The surface that the binder covered was a face of neighboring helices, mixing polar and hydrophobic side chains, on a hemerythrin-like metal-binding protein from Desulfobacterales. The binder was a 67-residue minibinder. Structures and binding changes alike were computed by a structure prediction model, and none was measured.

The target sequence was: MSEKLIWLPAYQVGEPEIDLQHKKLFKMINALQSEYESGNNKTNIQNILEEMGNYLNTHFSCEEGYLKNHPNLAKHRKEHWMFVEKTMKYTRDFDANDAIFEYDILDFLKRWLVNHVLNTDIVFFRELKKQSAVKPDCKCSNQS

The starting binder was: QRSLSRSTAWILAGFRYVYTLVMNGLISLDEAIEYMRELARLAGFSERFLRRALRRVIRDYRRKQRQ

Computed backbone of the complex, before any changes:
Amino acid sequence: MSEKLIWLPAYQVGEPEIDLQHKKLFKMINALQSEYESGNNKTNIQNILEEMGNYLNTHFSCEEGYLKNHPNLAKHRKEHWMFVEKTMKYTRDFDANDAIFEYDILDFLKRWLVNHVLNTDIVFFRELKKQSAVKPDCKCSNQS
Amino acid sequence: QRSLSRSTAWILAGFRYVYTLVMNGLISLDEAIEYMRELARLAGFSERFLRRALRRVIRDYRRKQRQ
């Protein structure tokens, strides 16, 4: 059994709302792991996965909103899309084979989230911050 | 509490993600339709189900554009 996720300062992207959402995702993954370790209750696991799916929809769209002026947003969205595709496949496999599901999705979620935060989110938010220092004209609250 | 199909739950989450993107202006309506077709293909949903979902998204999008 691998260790639970621990939030580290190195994971901060520098946008408080996104950082809080990432922390909550870490907690949800740890809750999923605790459920596997304490009894593997299928109903509880299904409820956690459904809550995660709903929260990730909110998180991905919020993150893409912050990054809307980034020139490579389409590449970032592709990573979110690939996550959606992968989790759909894991959910179907869970229905078909409990033994394989036990740690495959948990391991995927841990590795994907940490890698995405460290190698994509941090990079994109740093690049956007450099662009903002050049004074972009487009803001969420400014229509004129 | 009778559990929903696990595939259905994640498909709904995927459709909600695309819906939120288009309603917030982050993707075009055409892009949203393409994404929803792909989600339905991955999930194995019928063309009838997909058409009903697309009609709802198009209706809601048009109503938002008029406001």
């Amino acid at each position: 059994m691998s260790e639970k996720l621990i939030w580290l300062p190195a994971y901060q992207v520098g946008e408080p709302e996104i950082d809080l959402q990432h922390k909550k995702l870490f907690k949800m993954i740890n809750a999923l792991q605790s459920e596997y370790e304490s009894g593997n209750n299928k109903t509880n696991i299904q409820n956690i996965l459904e809550e995660m799916g709903n929260y990730l929809n909110t998180h991905f769209s919020c993150e893409e909103g912050y990054l809307k002026n980034h020139p490579n947003l389409a590449k970032h969205r592709k990573e979110h899309w690939m996550f959606v595709e992968k989790t759909m496949k894991y959910t179907r496999d869970f229905d078909a084979n409990d033994a394989i599901f036990e740690y495959d999705i948990l391991d995927f979620l841990k590795r994907w989230l940490v890698n995405h935060v460290l190698n994509t989110d941090i990079v994109f938010f740093r690049e956007l911050k450099k662009q903002s220092a050049v004074k972009p004209d487009c803001k969420c609250s400014n229509q004129s | 509490q009778r559990s929903l199909s696990r595939s259905t739950a994640w498909i709904l989450a995927g459709f909600r993600y695309v819906y939120t993107l288009v309603m917030n202006g982050l993707i075009s309506l055409d892009e949203a339709i393409e994404y929803m077709r792909e989600l339905a293909r991955l999930a194995g949903f019928s063309e009838r189900f997909l058409r009903r979902a697309l009609r709802r998204v198009i209706r809601d999008y048009r109503r938002k554009q008029r406001q």

The first candidate made two mutations in the binder, R6L in helix 1 and L42R in helix 2. Neither old residue had assignable contacts, because the starting design could not be placed confidently on the target. The pair was predicted to improve binding greatly, and became the running best. L6 settled against the target's Q46, L49, E50, T91 and F94, with a backbone hydrogen bond to D95, while R42 formed a salt bridge with E85 and a backbone hydrogen bond with R92. Leucine plausibly suited the partly hydrophobic patch and arginine the acid, but their shares could not be separated.

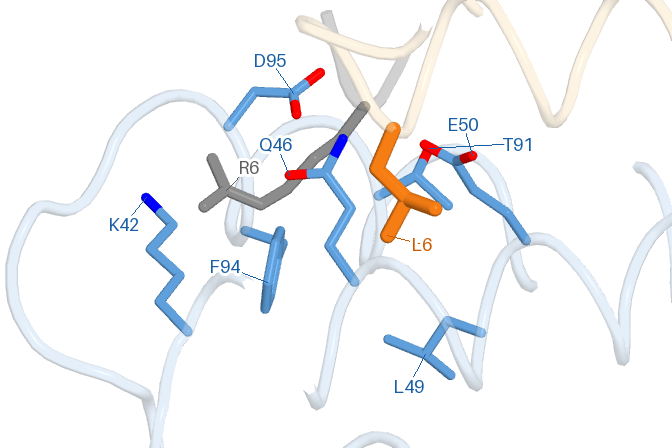
R6L is shown near the target's L49, T91 and F94, with the old side chain gray, the new one orange and target residues blue. These views use one predicted model apiece and draw its polar contacts as dashes; a bond that most other predictions lack is treated as absent in the text.

R16M and E38D came next. R16, in helix 1, had hydrogen-bonded to the target's N54, and E38, in helix 2, had grazed E85. Computed binding was essentially unaltered, and neither mutation was kept. M16 found no steady partner, and D38 lay near the like charge of E85. The bond to N54 seemed dispensable.

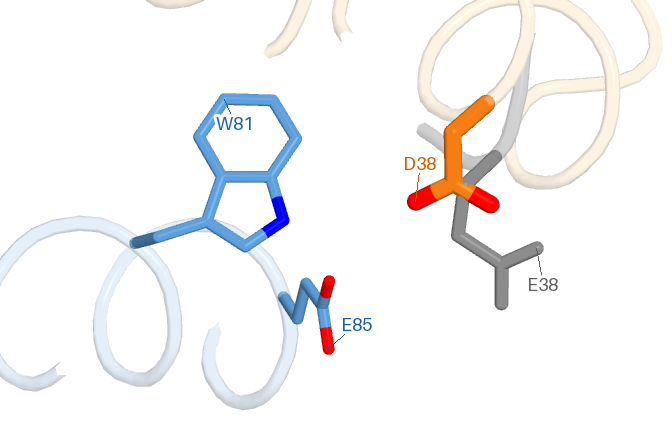
E38D is shown with the target's W81 and E85.

R16K changed the same N54-bonding arginine alone. What it produced, in the prediction, was about the same binding, so the running best stood. Lysine retained the charge but made no lasting contact, again suggesting that position 16 contributed little.

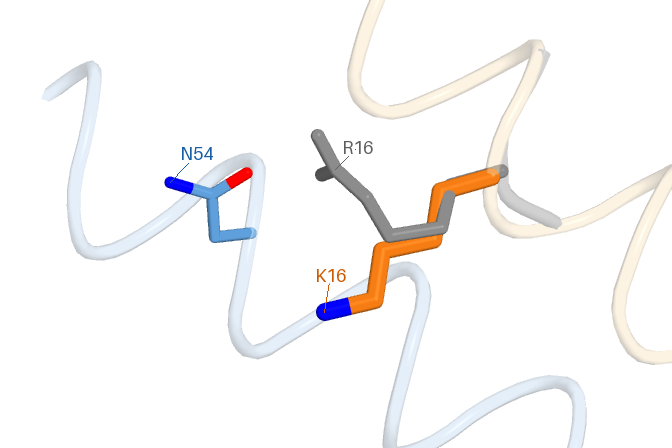
R16K is shown with the target's N54.

L21N and L26S replaced two leucines. L21, in helix 1, had rested on the target's E64, while L26, in the following loop, had packed against E64 and K68 and made a backbone hydrogen bond to R77. In this model, the pair appeared to leave the binder far worse at binding, and it was discarded. No reliable pose remained. Smaller polar residues may have failed to cover the carbon-rich stems of those charged side chains, though either mutation could have been responsible.

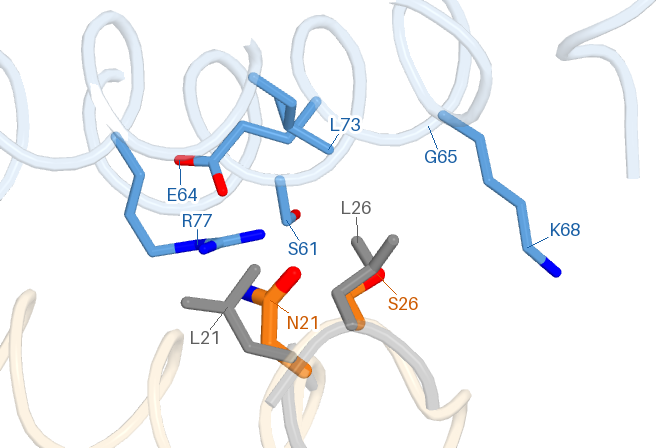
L26S and L21N, laid onto the earlier design's pose, are shown near the target's E64, K68 and R77.

The next candidate combined Q1H, S5N, G14Q and A43M. In the opening loop, Q1 had had no steady contact and S5 had hydrogen-bonded to the target's D95. G14, in helix 1, had brushed N57, and A43, in helix 2, had brushed M88 and R92. The model suggested lower affinity than before, and the set was dropped. H1 remained free, Q14 packed on V84, M43 pressed against M88 and R92, and N5 touched D95 without the hydrogen bond. That loss, or weakened packing elsewhere, including L6 on the target's E50, may have outweighed the additions.

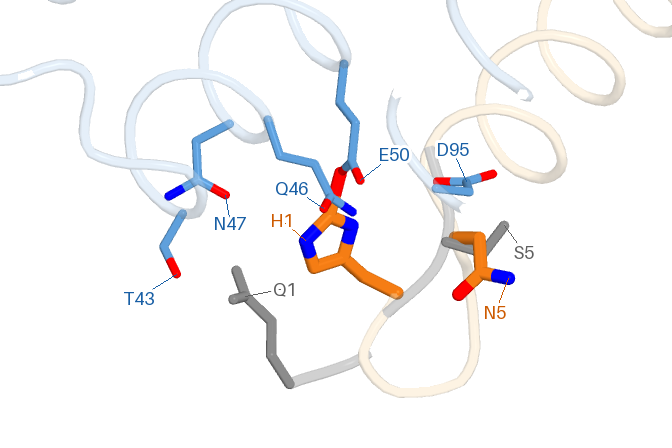
S5N and Q1H are shown near the target's Q46, E50 and D95.

L4N, L6Y, W10Y and A13N were then tried together. L4, in the opening loop, had skimmed the target's Q46. In helix 1, L6 had occupied the patch around L49 and F94, A13 had lain against N57, and W10 had spanned L49, G53, F83, T87, M88 and T91, hydrogen-bonding to T87. Predicted binding deteriorated sharply versus the running best, which was retained. The model could no longer place the binder with confidence. Tyrosine may have been too bulky at 6 or a poor substitute for the broader indole at 10, but no mutation was isolated.

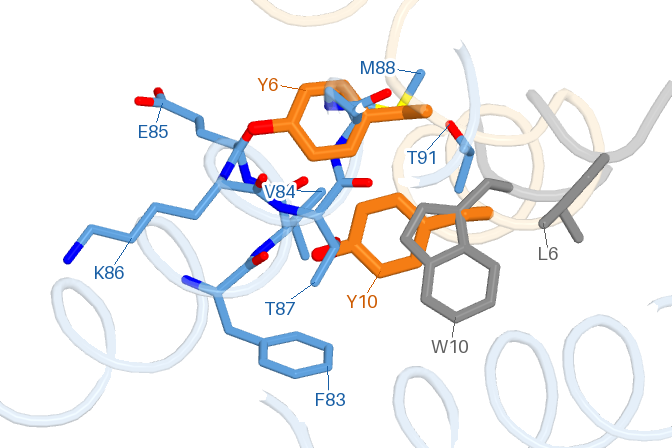
W10Y and L6Y, laid onto the earlier design's pose, are shown near the target's F83, T87, M88 and T91.

E38D returned alone, shortening the glutamate that had grazed the target's E85. It made no real difference to predicted binding and was not adopted. D38 still placed acid near acid. Elsewhere, the binder's Y17, I27 and Y35 gained contacts with the target's W81 as L39 lost its own, to no evident benefit.

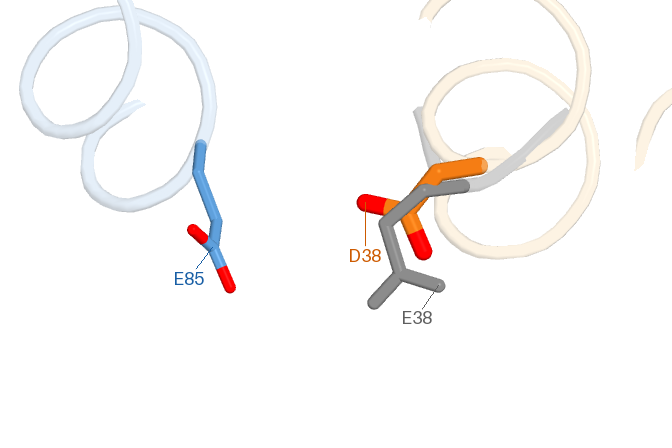
E38D is shown with the target's E85.

Another candidate carried S5A, A13L, Y17H and L26R. S5 had bonded to the target's D95, A13 had touched N57, and L26 had met E64, K68 and R77. Y17, in helix 1, had stretched across N57, F60, S61 and E64, hydrogen-bonding to the last. Computed binding was much weaker, and the candidate was set aside without a dependable pose. Possible causes included the missing hydroxyls at 5 and 17, crowding at 13, and a positive charge at 26 beside the target's K68 and R77.

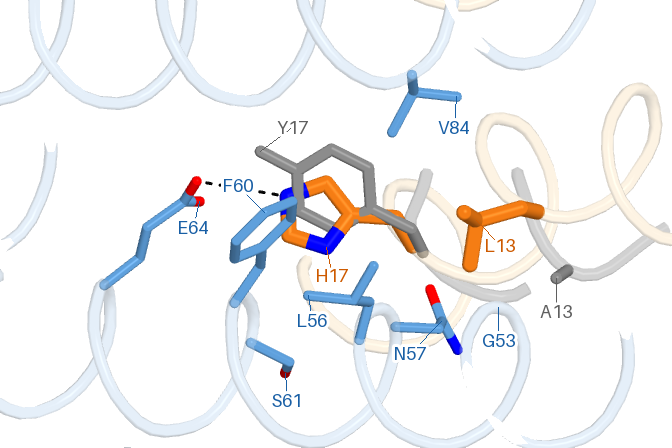
Y17H and A13L are shown near the target's N57, F60, S61 and E64.

N24M altered a helix 1 asparagine that had made no steady target contact. What it produced was tighter predicted binding, and it became the running best. M24 reached the target's S61, so a longer, nonpolar side chain may have extended the edge of the interface. Contacts around the target's W81 also shifted, but the same shifts had accompanied E38D without a gain.

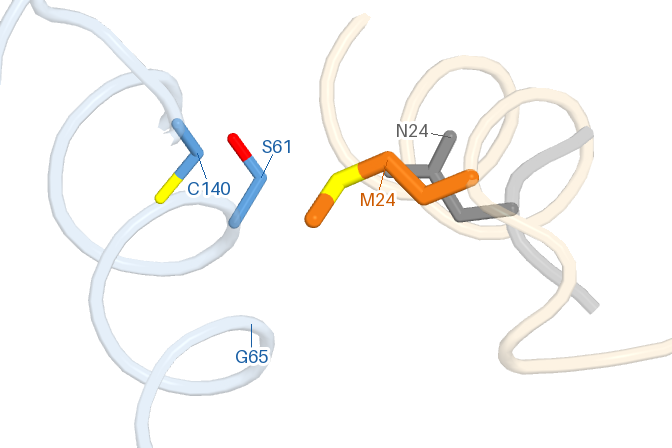
N24M is shown with the target's S61, G65 and C140.

L4M, I11A, G14W and R42M followed. L4 had made a backbone hydrogen bond to the target's Q46, I11 in helix 1 had packed on M88, G14 had only brushed N57 and V84, and R42 had paired with E85. In this model, the set appeared to leave the binder better at binding, and all four were carried forward in the new running best.

M4 and A11 preserved their predecessors' contacts, and M42 traded the salt bridge for packing on E85 and M88. W14 spread over L56, N57, F60, F83 and V84 and hydrogen-bonded to T87. The binder's W10 gave up T87's hydrogen bond for one to the backbone of L49, and gained packing on M52 and L56. Filling the hydrophobic space that glycine had left open was a plausible explanation, although G14W was never tested alone.

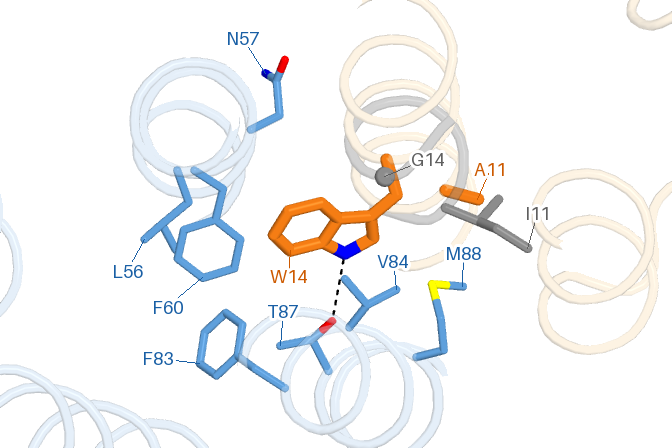
G14W and I11A are shown near the target's L56, F60, F83, V84, T87 and M88.

M24I replaced a methionine that by then only skirted the target's S61 and G65. The model suggested that affinity stayed about where it was, so methionine remained. I24 touched S61 lightly. Either nonpolar residue seemed to serve, and such slight contacts did not fully explain the earlier gain over asparagine.

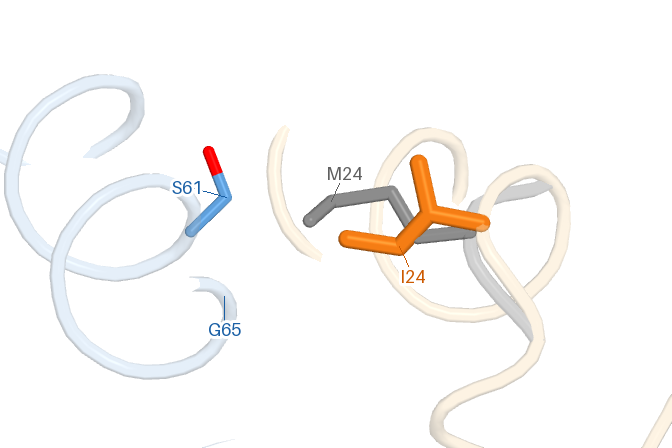
M24I is shown with the target's S61 and G65.

R2I, L6I, A9I and Y17E were introduced together. R2, in the opening loop, had hydrogen-bonded to the target's Q46, and A9, in helix 1, had touched E50. L6 had covered its patch around L49 and F94, and Y17 had packed along N57 to E64, bonding to the latter. Modelled binding declined versus the running best, and the set was rejected. I2 lost Q46, I6 kept most of its patch but not E50, and I9 still touched E50. E17 held N57 and F60 but brought a negative charge near E64, making repulsion a reasonable, unproven suspect.

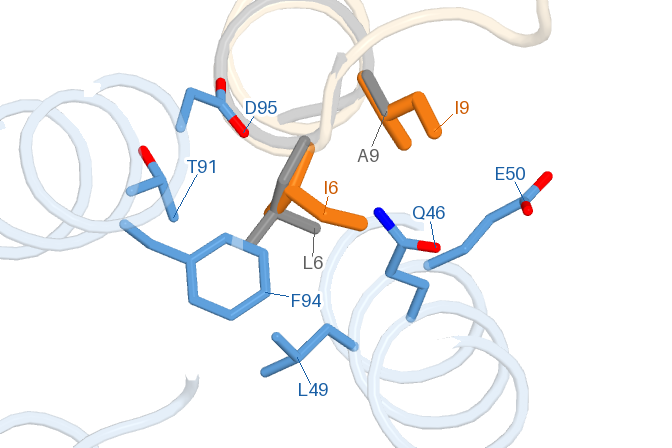
L6I and A9I are shown near the target's L49, E50, T91 and F94.

R2L changed only the arginine that had packed against and bonded to the target's Q46. It was predicted to leave binding much the same and was not retained. L2 made no steady contact, suggesting that this bond was expendable and that its loss did not explain the preceding decline.

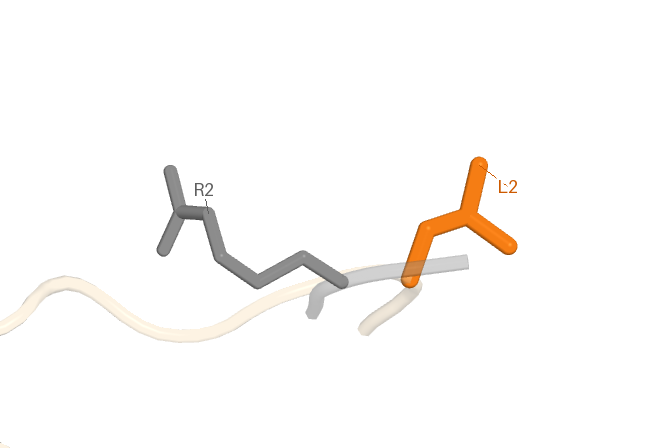
R2L is shown with the old binder laid onto the new pose and no target residue close enough to draw.

W14L and Y35M exchanged two aromatic residues. W14 had filled the site around the target's L56, F60 and F83, and Y35, in helix 2, had leaned on W81. Computed binding was far weaker, and the running best stood. M35 still met W81, but L14 reached only V84 and M88. The vacated site was the likelier cause, as leucine could neither match the indole's breadth nor bond to T87.

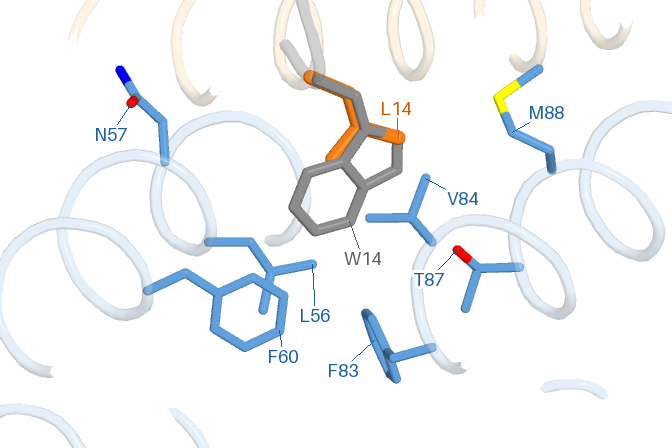
W14L is shown near the target's L56, F60, F83, V84 and M88.

W14K and M42K put lysines in place of that same tryptophan and the methionine lying on the target's E85 and M88. What they produced, by prediction, was much weaker binding, and neither was kept. K14 hydrogen-bonded to T87 and the backbone of V84, and K42 formed a salt bridge with E85. However, position 14 no longer covered L56, F60 or F83, and the binder's W10 lost M52 and L56. Polar bonds apparently could not replace the hydrophobic packing.

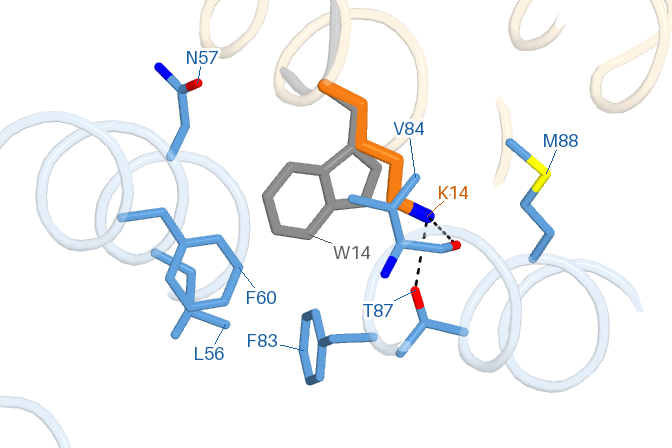
W14K is shown near the target's L56, F60, F83, V84 and T87.

E38A trimmed the glutamate that now packed on the target's W81 near the like charge of E85. In this model, it appeared to leave the binder no better or worse at binding, and was not adopted. A38 only grazed W81. Relief of repulsion may have offset the lost packing, or neither mattered much.

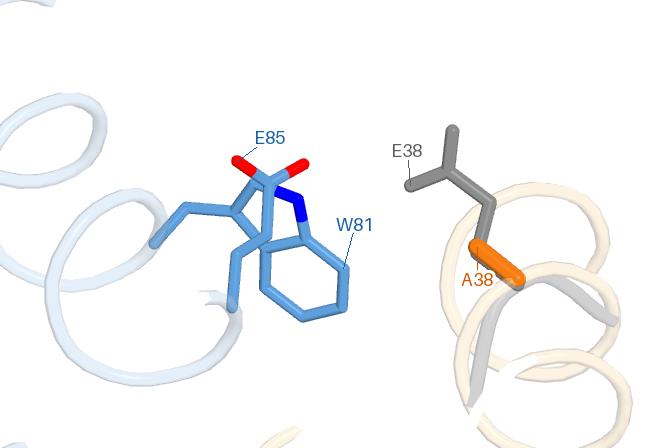
E38A is shown with the target's W81 and E85.

The best design overall therefore differed from the start by L4M, R6L, I11A, G14W, N24M and L42M, the last reached by way of arginine. It had a confident modelled interface and far better predicted binding than the start.

Its sequence was: QRSMSLSTAWALAWFRYVYTLVMMGLISLDEAIEYMRELARMAGFSERFLRRALRRVIRDYRRKQRQ

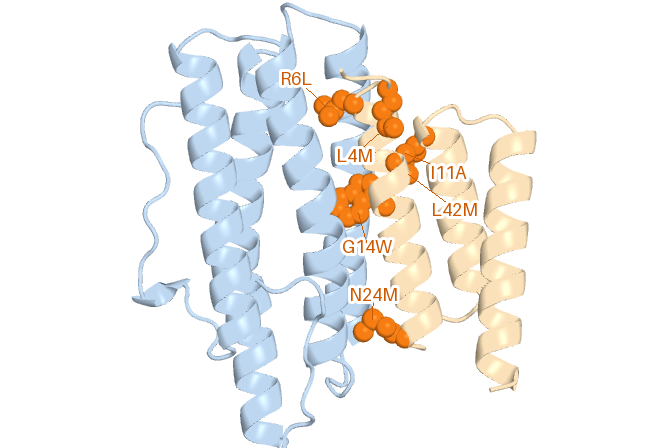
The final complex is shown with the target pale blue, the binder pale orange and the side chains that differ from the start as orange spheres.

The predictions favored a hydrophobic stripe along the binder's helix 1, with leucine at 6 against the target's L49 and F94, tryptophan at 10 over L49, M52 and L56, and tryptophan at 14 among L56, F60, F83 and V84. Around it, they favored a serine at 5 bonding to D95, a small residue at 13 against N57, a tyrosine at 17 bonding to E64, and leucines at 21 and 26 beside E64. Most of this evidence came from combined mutations, whereas the preference for methionine or isoleucine over asparagine at 24 rested on single changes. Binder positions 2, 16 and 38 tolerated the substitutions tried, and 42 did not require a salt bridge. The changes to avoid, by these predictions, were giving up the large aromatics at 10 and 14, making 21 and 26 polar, and placing an acid at 17 beside the target's E64.